Target, a BrnT family toxin from the Terrabacteria group: MPFVSLQFNLEALRKLAERGLAQDDVVSLFRAERVVWTTNPNPRADNSRLVIGPTPAGRMITVVVDRDSDDHGRWHVMTAWDATPAQIKLFRKAG

Starting antibody Fv, with VH and VL each numbered sequentially: VH: EVQLQESGPSLVKPSQTLSLTCSVTGDSITDFPGSWIRKFPGNKLEYMGYIDYDGDTDYHPSLKSRISITRDTSKNQHYLQLSSVTTEDTATYYCANDGGGYWGEGTLVTVSA VL: DIVLTQSPATLSVTPGDSVSLSCRASQSIERYLHWYQQKSHESPRLLIKYASIRESGIPSRFSGSGSGTDFTLSINSVETEDFGMYFCQQIYDDPTTFGGGTKLEIK

All structures here were predicted by computer, and each outcome was calculated from the modelled interface rather than measured.

## Round 1: VH Thr30

The first swap was VH p.Thr30Ser in CDR-H1, where threonine only grazed the target's Arg44. Set against the starting design, the variant was predicted to be an equivalent binder. Serine brushed the target's Asn42 instead, so the missing methyl group had probably contributed little. The start remained the working design.

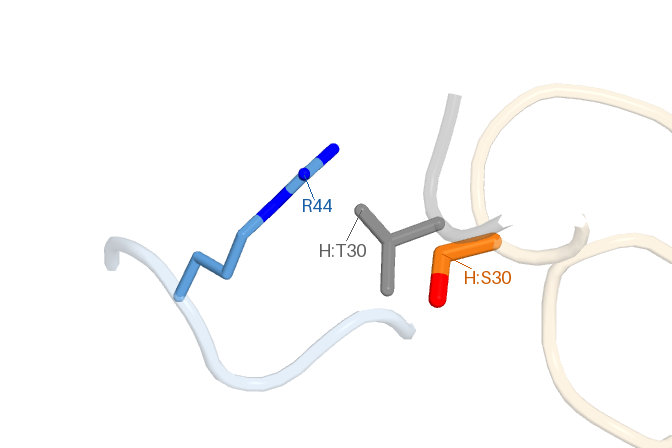
VH p.Thr30Ser near target Arg44, with the old side chain gray, the new one orange and the target blue. These views use one predicted model apiece and draw its polar contacts as dashes; the text follows the consensus of the predictions, so the two can differ.

## Round 2: VH Tyr53 and VL Tyr50

VH p.Tyr53Glu came with VL p.Tyr50Trp. In CDR-H2, Tyr53 had hydrogen-bonded to the target's Asn40 and packed against Asn40, Leu50 and Trp81. In CDR-L2, Tyr50 had rested on target Arg59 and Met60 and bonded to the Met60 backbone.

As I read the prediction, the pair was a loss for binding, and it was dropped. The complex could not be modelled reliably. Either a charge beside hydrophobic residues or an oversized ring could have been responsible.

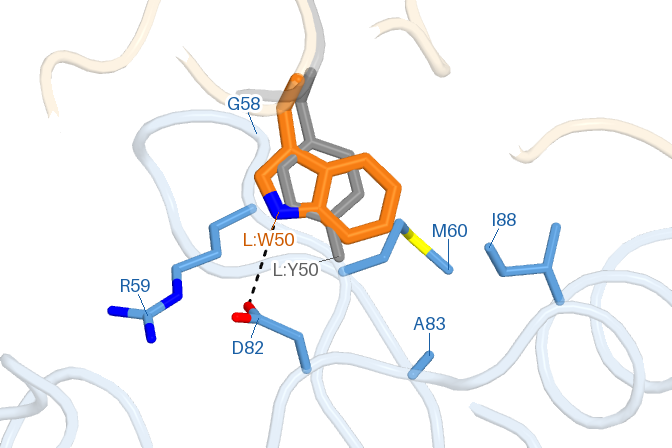
VL p.Tyr50Trp with target Gly58, Arg59, Met60, Asp82, Ala83 and Ile88.

## Round 3: VH Asp31 and VL Tyr50

VH p.Asp31Tyr was combined with VL p.Tyr50Gln, again replacing the ring on target Arg59 and Met60. Asp31, in CDR-H1, had formed a salt bridge with the target's Lys15 and a backbone hydrogen bond to Thr79.

The computed call was no difference, and neither swap was kept. Tyr31 packed on target Val64 and Trp81, while Gln50 preserved the old packing and bonded to the Gly58 and Met60 backbones. VH Tyr53 and VL Ile53 lost some packing, so gains and losses may have cancelled.

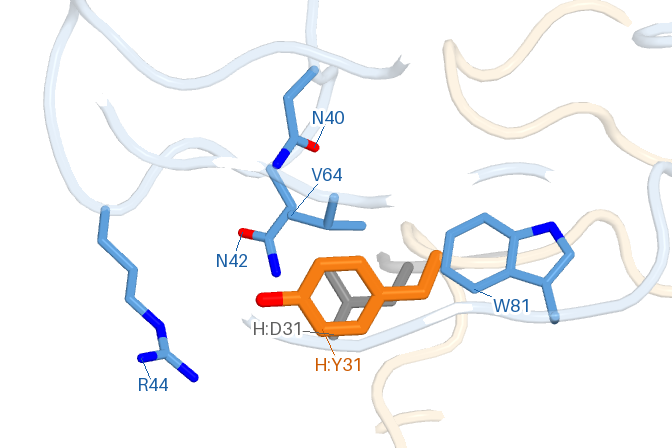
VH p.Asp31Tyr, with the old binder laid onto the new pose, near target Asn40, Asn42, Arg44, Val64 and Trp81.

## Round 4: VH Tyr53

VH p.Tyr53Thr removed the ring that touched the target's Asn40, Leu50 and Trp81. Per the model, it probably left recognition intact. Threonine retained only the packing on Trp81, suggesting that the other contacts were dispensable. The working design kept tyrosine.

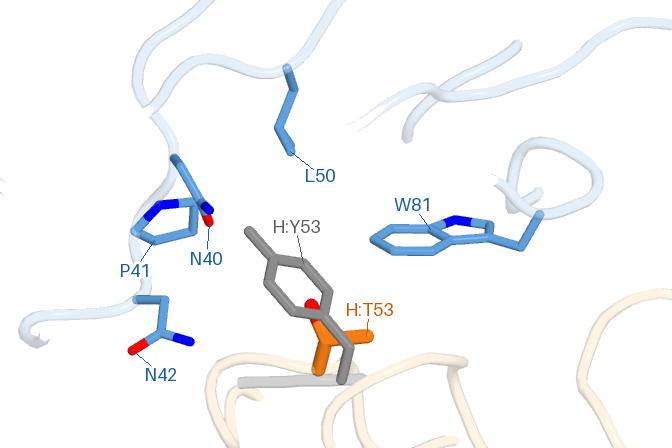
VH p.Tyr53Thr with target Asn40, Pro41, Asn42, Leu50 and Trp81.

## Round 5: VH Asp31 and VL Tyr32

VH p.Asp31Val removed the partner of target Lys15, and VL p.Tyr32Trp enlarged a CDR-L1 ring lying on target Met60, Ile88 and Arg92. Should both be made, the model forecast, recognition would deteriorate sharply, so both were discarded.

No trustworthy pose emerged. Since Asp31 had been replaced without net cost in round 3, crowding by tryptophan seemed plausible, although neither swap was tested alone.

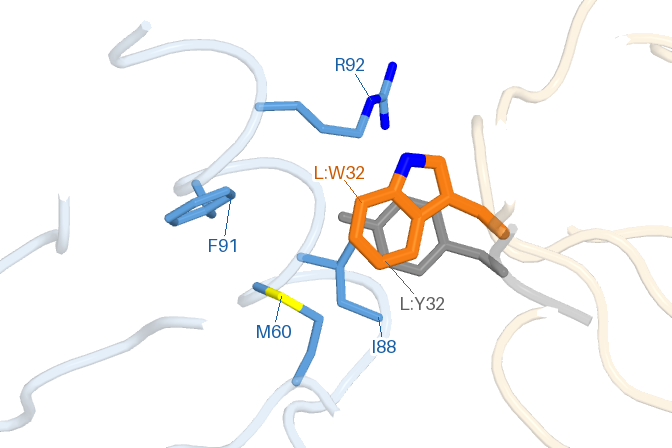
VL p.Tyr32Trp with target Met60, Ile88, Phe91 and Arg92.

## Round 6: VL Lys49

VL p.Lys49Gln changed a framework lysine that formed a salt bridge with the target's Asp82 but also sat near the positive Arg59. With it in place, predicted binding was stronger than for the working design, and the swap was carried forward.

Glutamine hydrogen-bonded to Asp82, while VL Tyr32 lost its contact with target Met60. A neutral amide probably suited this spot because it could engage the acid without repelling the arginine.

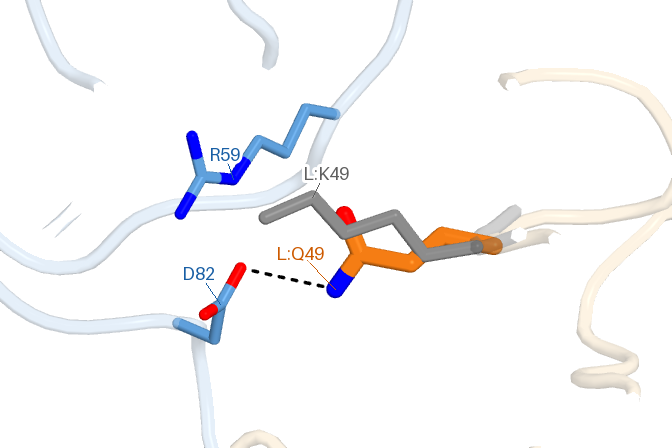
VL p.Lys49Gln with target Arg59 and Asp82.

## Round 7: VH Asp27

VH p.Asp27Asn neutralized a CDR-H1 residue salt-bridged to the target's Arg19. The variant was modelled as binding on a par with the working design and was not adopted. Asparagine hydrogen-bonded to both Glu18 and Arg19 on that helix, apparently a fair exchange for the charge pair.

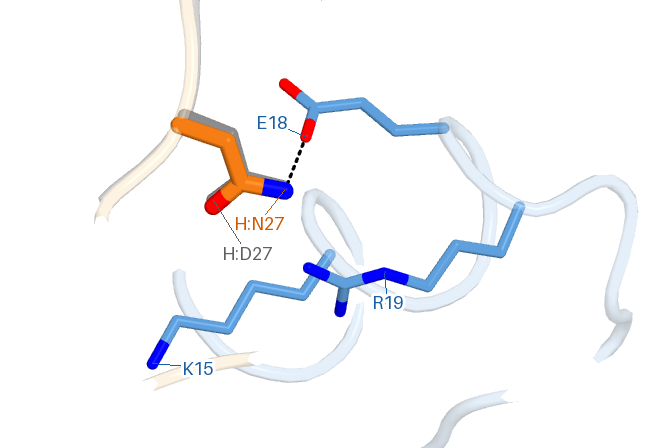
VH p.Asp27Asn with target Lys15, Glu18 and Arg19.

## Round 8: VL Tyr32

VL p.Tyr32Glu replaced the ring that now lay on the target's Ile88 and Arg92. The way I see it, this was a large predicted loss for binding, and tyrosine stayed.

The model could not place the binder with confidence. Although glutamate might have paired with Arg92, this helix face probably needed the ring's broad, largely nonpolar surface.

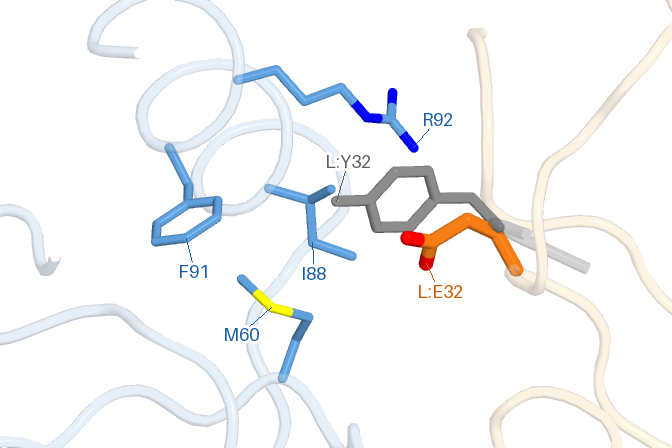
VL p.Tyr32Glu with target Met60, Ile88, Phe91 and Arg92.

## Round 9: VH Asp98

VH p.Asp98Ser altered a CDR-H3 residue that packed on the target's Thr84. The model's call was better, and serine joined the working design.

Serine made only glancing contact with target Asp82 and Thr84, while VH Tyr50 gained a hydrogen bond to the target's Ala86 backbone. The benefit may have come from that bond or from removing a negative charge near Asp82.

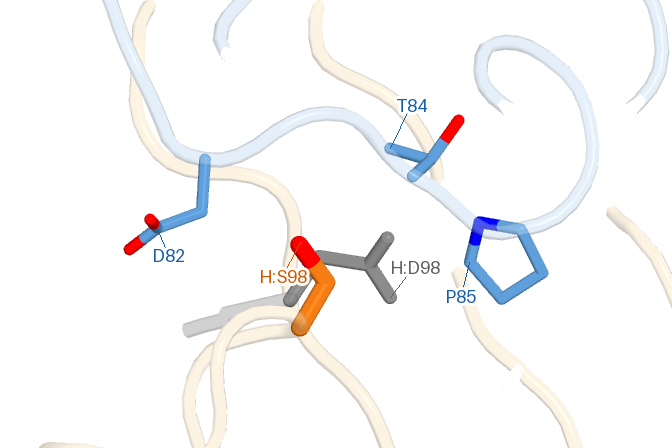
VH p.Asp98Ser with target Asp82, Thr84 and Pro85.

## Round 10: VL Tyr32 and Tyr92

VL p.Tyr32Lys was paired with VL p.Tyr92Ile. Both tyrosines had packed on the target's Arg92. Tyr32 also covered Ile88, and Tyr92, in CDR-L3, hydrogen-bonded to the arginine through backbone and side chain.

According to the model, the pair probably impaired recognition severely, and it was set aside. The pose was too uncertain to interpret. Losing both rings while placing a positive charge near arginine was a likely cause.

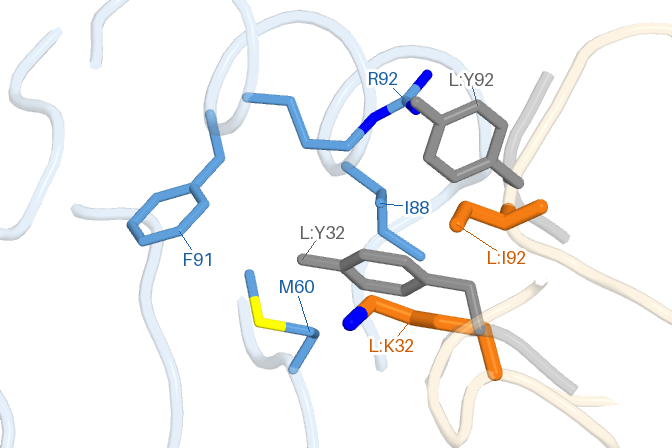
VL p.Tyr32Lys and p.Tyr92Ile with target Met60, Ile88, Phe91 and Arg92.

## Round 11: VH Asp27

VH p.Asp27Trp replaced an aspartate that paired with the target's Arg19 but lay near the like-charged Glu18. Were it made, recognition was expected to continue unaltered.

Tryptophan packed on Arg19, while VH Asp31 lost a backbone bond to that residue and VH Asp54 lost contact with target Asn42. Aspartate's attraction and repulsion may have partly cancelled, making it easy to replace. The working design was unchanged.

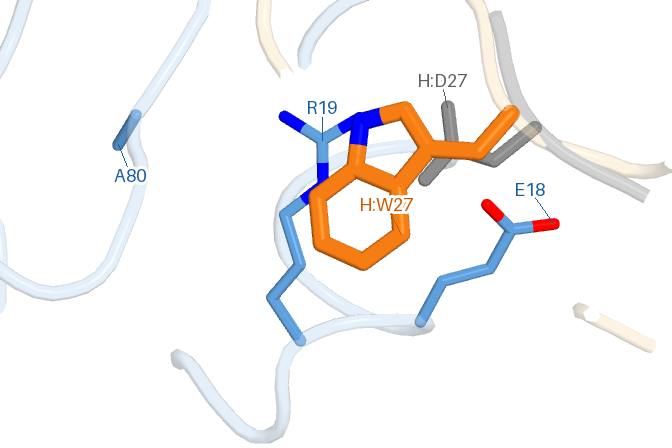
VH p.Asp27Trp with target Glu18, Arg19 and Ala80.

## Round 12: VL Tyr92

VL p.Tyr92Asp exchanged a ring that packed on and hydrogen-bonded to the target's Arg92. With aspartate in place, computed binding was weaker than for the working design, so it was not retained.

Asp92 kept the backbone bond and formed a salt bridge with the arginine, as did VL Glu30. VH Asp52 gained contacts with target Thr84, and VH Asp54 lost Asn42. The new charge pairs apparently could not repay the lost aromatic packing.

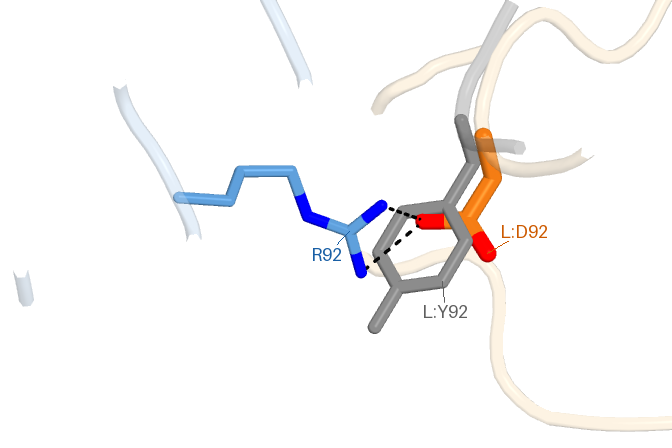
VL p.Tyr92Asp with target Arg92.

## Round 13: VL Tyr50 and Ile53

VL p.Tyr50Lys and VL p.Ile53Met both fell in CDR-L2. Tyr50 had packed on the target's Arg59 and Met60, and Ile53 on Ala57, Gly58 and Arg59. Set against the working design, the variant was a far weaker predicted binder and went no further.

Both new residues lost Arg59 while keeping the other packing, and added contacts from VH Ser98 and VL Ile91 did not compensate. Lysine may have been repelled by the arginine, though methionine's share was unknown.

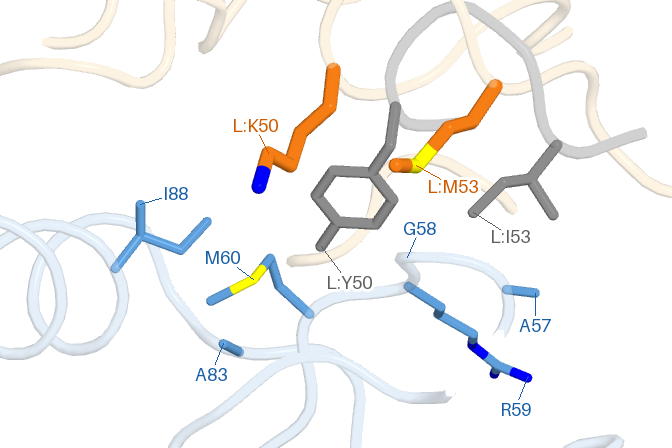
VL p.Ile53Met and p.Tyr50Lys with target Ala57, Gly58, Arg59, Met60, Ala83 and Ile88.

## Round 14: VH Gly26

VH p.Gly26Arg added a long side chain where CDR-H1 skimmed the target's Arg14 and Glu18. To my eye, the prediction made this a non-event for binding. Arginine hardly reached Glu18 and formed no salt bridge, probably because the position was too peripheral. Glycine stayed.

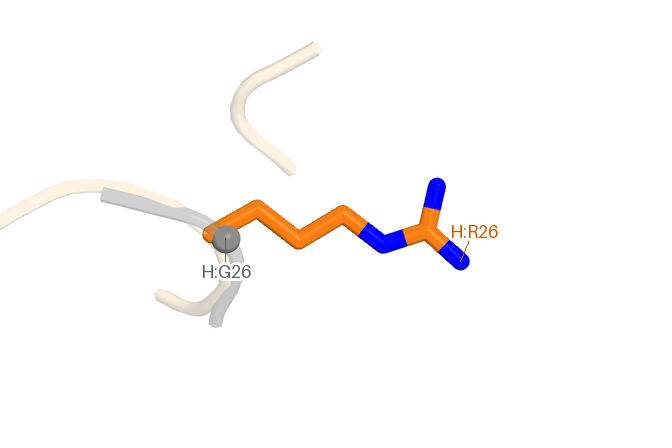
VH p.Gly26Arg, with no target residue close enough to be drawn.

## Round 15: VH Tyr50 and Asp52

VH p.Tyr50Arg and VH p.Asp52Glu came together in CDR-H2. Tyr50 had packed on the target's Thr84 and Pro85 and bonded to the Ala86 backbone, whereas Asp52 only brushed Trp81, Thr84 and Gln87. The predicted verdict was better, and both entered the working design.

Arg50 kept the packing without the Ala86 bond, and Glu52 packed on and hydrogen-bonded to Thr84. VL Ile91 gained target Pro85, while VL Ile53 lost Arg59. Glutamate's longer reach may have helped, but neither swap could be credited alone.

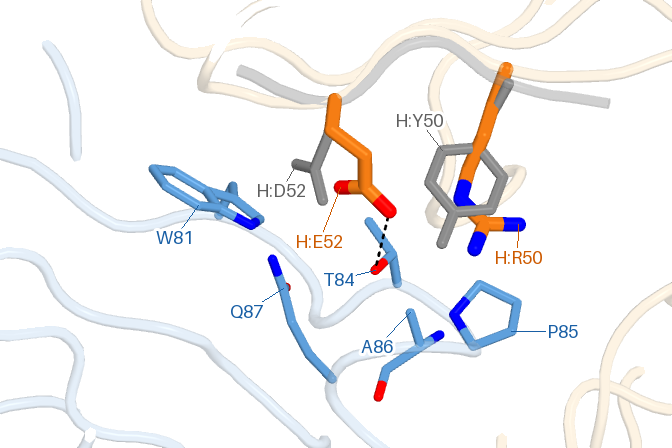
VH p.Tyr50Arg and p.Asp52Glu with target Trp81, Thr84, Pro85, Ala86 and Gln87.

## Round 16: VH Tyr53

VH p.Tyr53Trp enlarged a ring that now rested on the target's Asn42 and Trp81. In the model, recognition probably stayed as it was, and the swap was not taken up. Tryptophan additionally reached Asn40, Pro41 and Leu50. As in round 4, contact beyond Trp81 seemed to matter little.

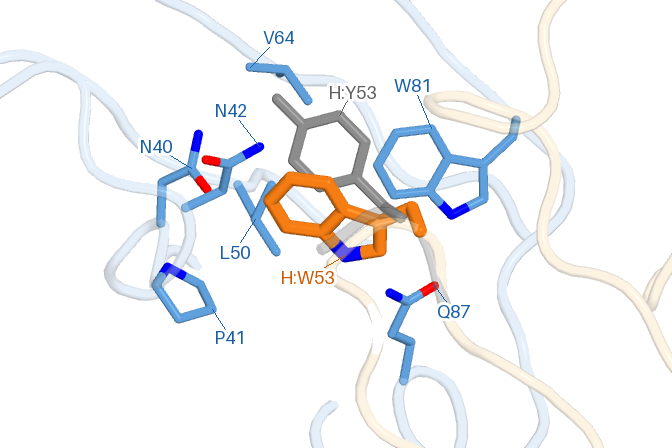
VH p.Tyr53Trp with target Asn40, Pro41, Asn42, Leu50, Val64, Trp81 and Gln87.

## Round 17: VH Arg50 and Tyr53

VH p.Arg50Tyr reverted the residue on target Thr84 and Pro85, and VH p.Tyr53Phe removed the hydroxyl from the ring on Asn42 and Trp81. Should both be made, recognition was predicted to deteriorate, so neither was kept.

Tyr50 held Pro85 and regained the Ala86 bond but missed Thr84, while Phe53 packed on Pro41, Leu50 and Trp81. Some VL packing also shifted. Because position 53 had tolerated threonine and tryptophan, losing Arg50 was the likelier cause, though it was not isolated.

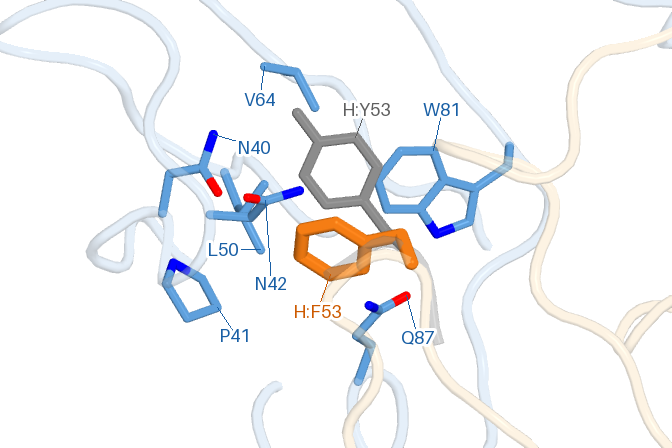
VH p.Tyr53Phe with target Asn40, Pro41, Asn42, Leu50, Val64, Trp81 and Gln87.

## What the predictions favored

The best design carried VL p.Lys49Gln with VH p.Asp98Ser, p.Tyr50Arg and p.Asp52Glu. It had a confidently modelled interface and was predicted to bind far better than the start.

Final sequence: VH: EVQLQESGPSLVKPSQTLSLTCSVTGDSITDFPGSWIRKFPGNKLEYMGRIEYDGDTDYHPSLKSRISITRDTSKNQHYLQLSSVTTEDTATYYCANSGGGYWGEGTLVTVSA VL: DIVLTQSPATLSVTPGDSVSLSCRASQSIERYLHWYQQKSHESPRLLIQYASIRESGIPSRFSGSGSGTDFTLSINSVETEDFGMYFCQQIYDDPTTFGGGTKLEIK

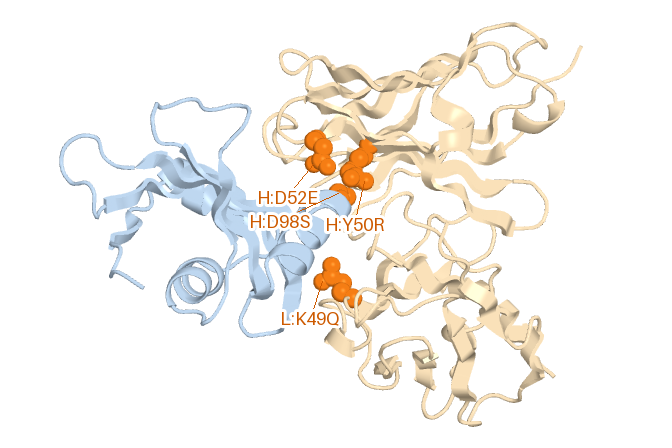
The whole final complex, with the target pale blue, the binder pale orange and the side chains that differ from the start as orange spheres.

The predictions favored tyrosines at VL 32 and 92 against the target's Ile88 and Arg92, and an acid was no substitute at either position. Near target Arg59 and Asp82, they favored neutral residues: glutamine at VL 49, serine at VH 98, and tyrosine or possibly glutamine at VL 50. On target Thr84 and Pro85, they preferred long side chains able to pack and hydrogen-bond, namely VH Arg50 and Glu52 together.

The final model also retained salt bridges from VH Asp27, VH Asp31 and VL Asp93 to target Arg19, Lys15 and Lys89, respectively, although the first was replaceable. VH 26 and 30 tolerated the swaps tried, and VH 53 accepted small or large neutral residues touching target Trp81.

The predictions argued against positive charge beside target Arg59, negative charge at VH 98, and trading the aromatic packing on target Arg92 for a salt bridge.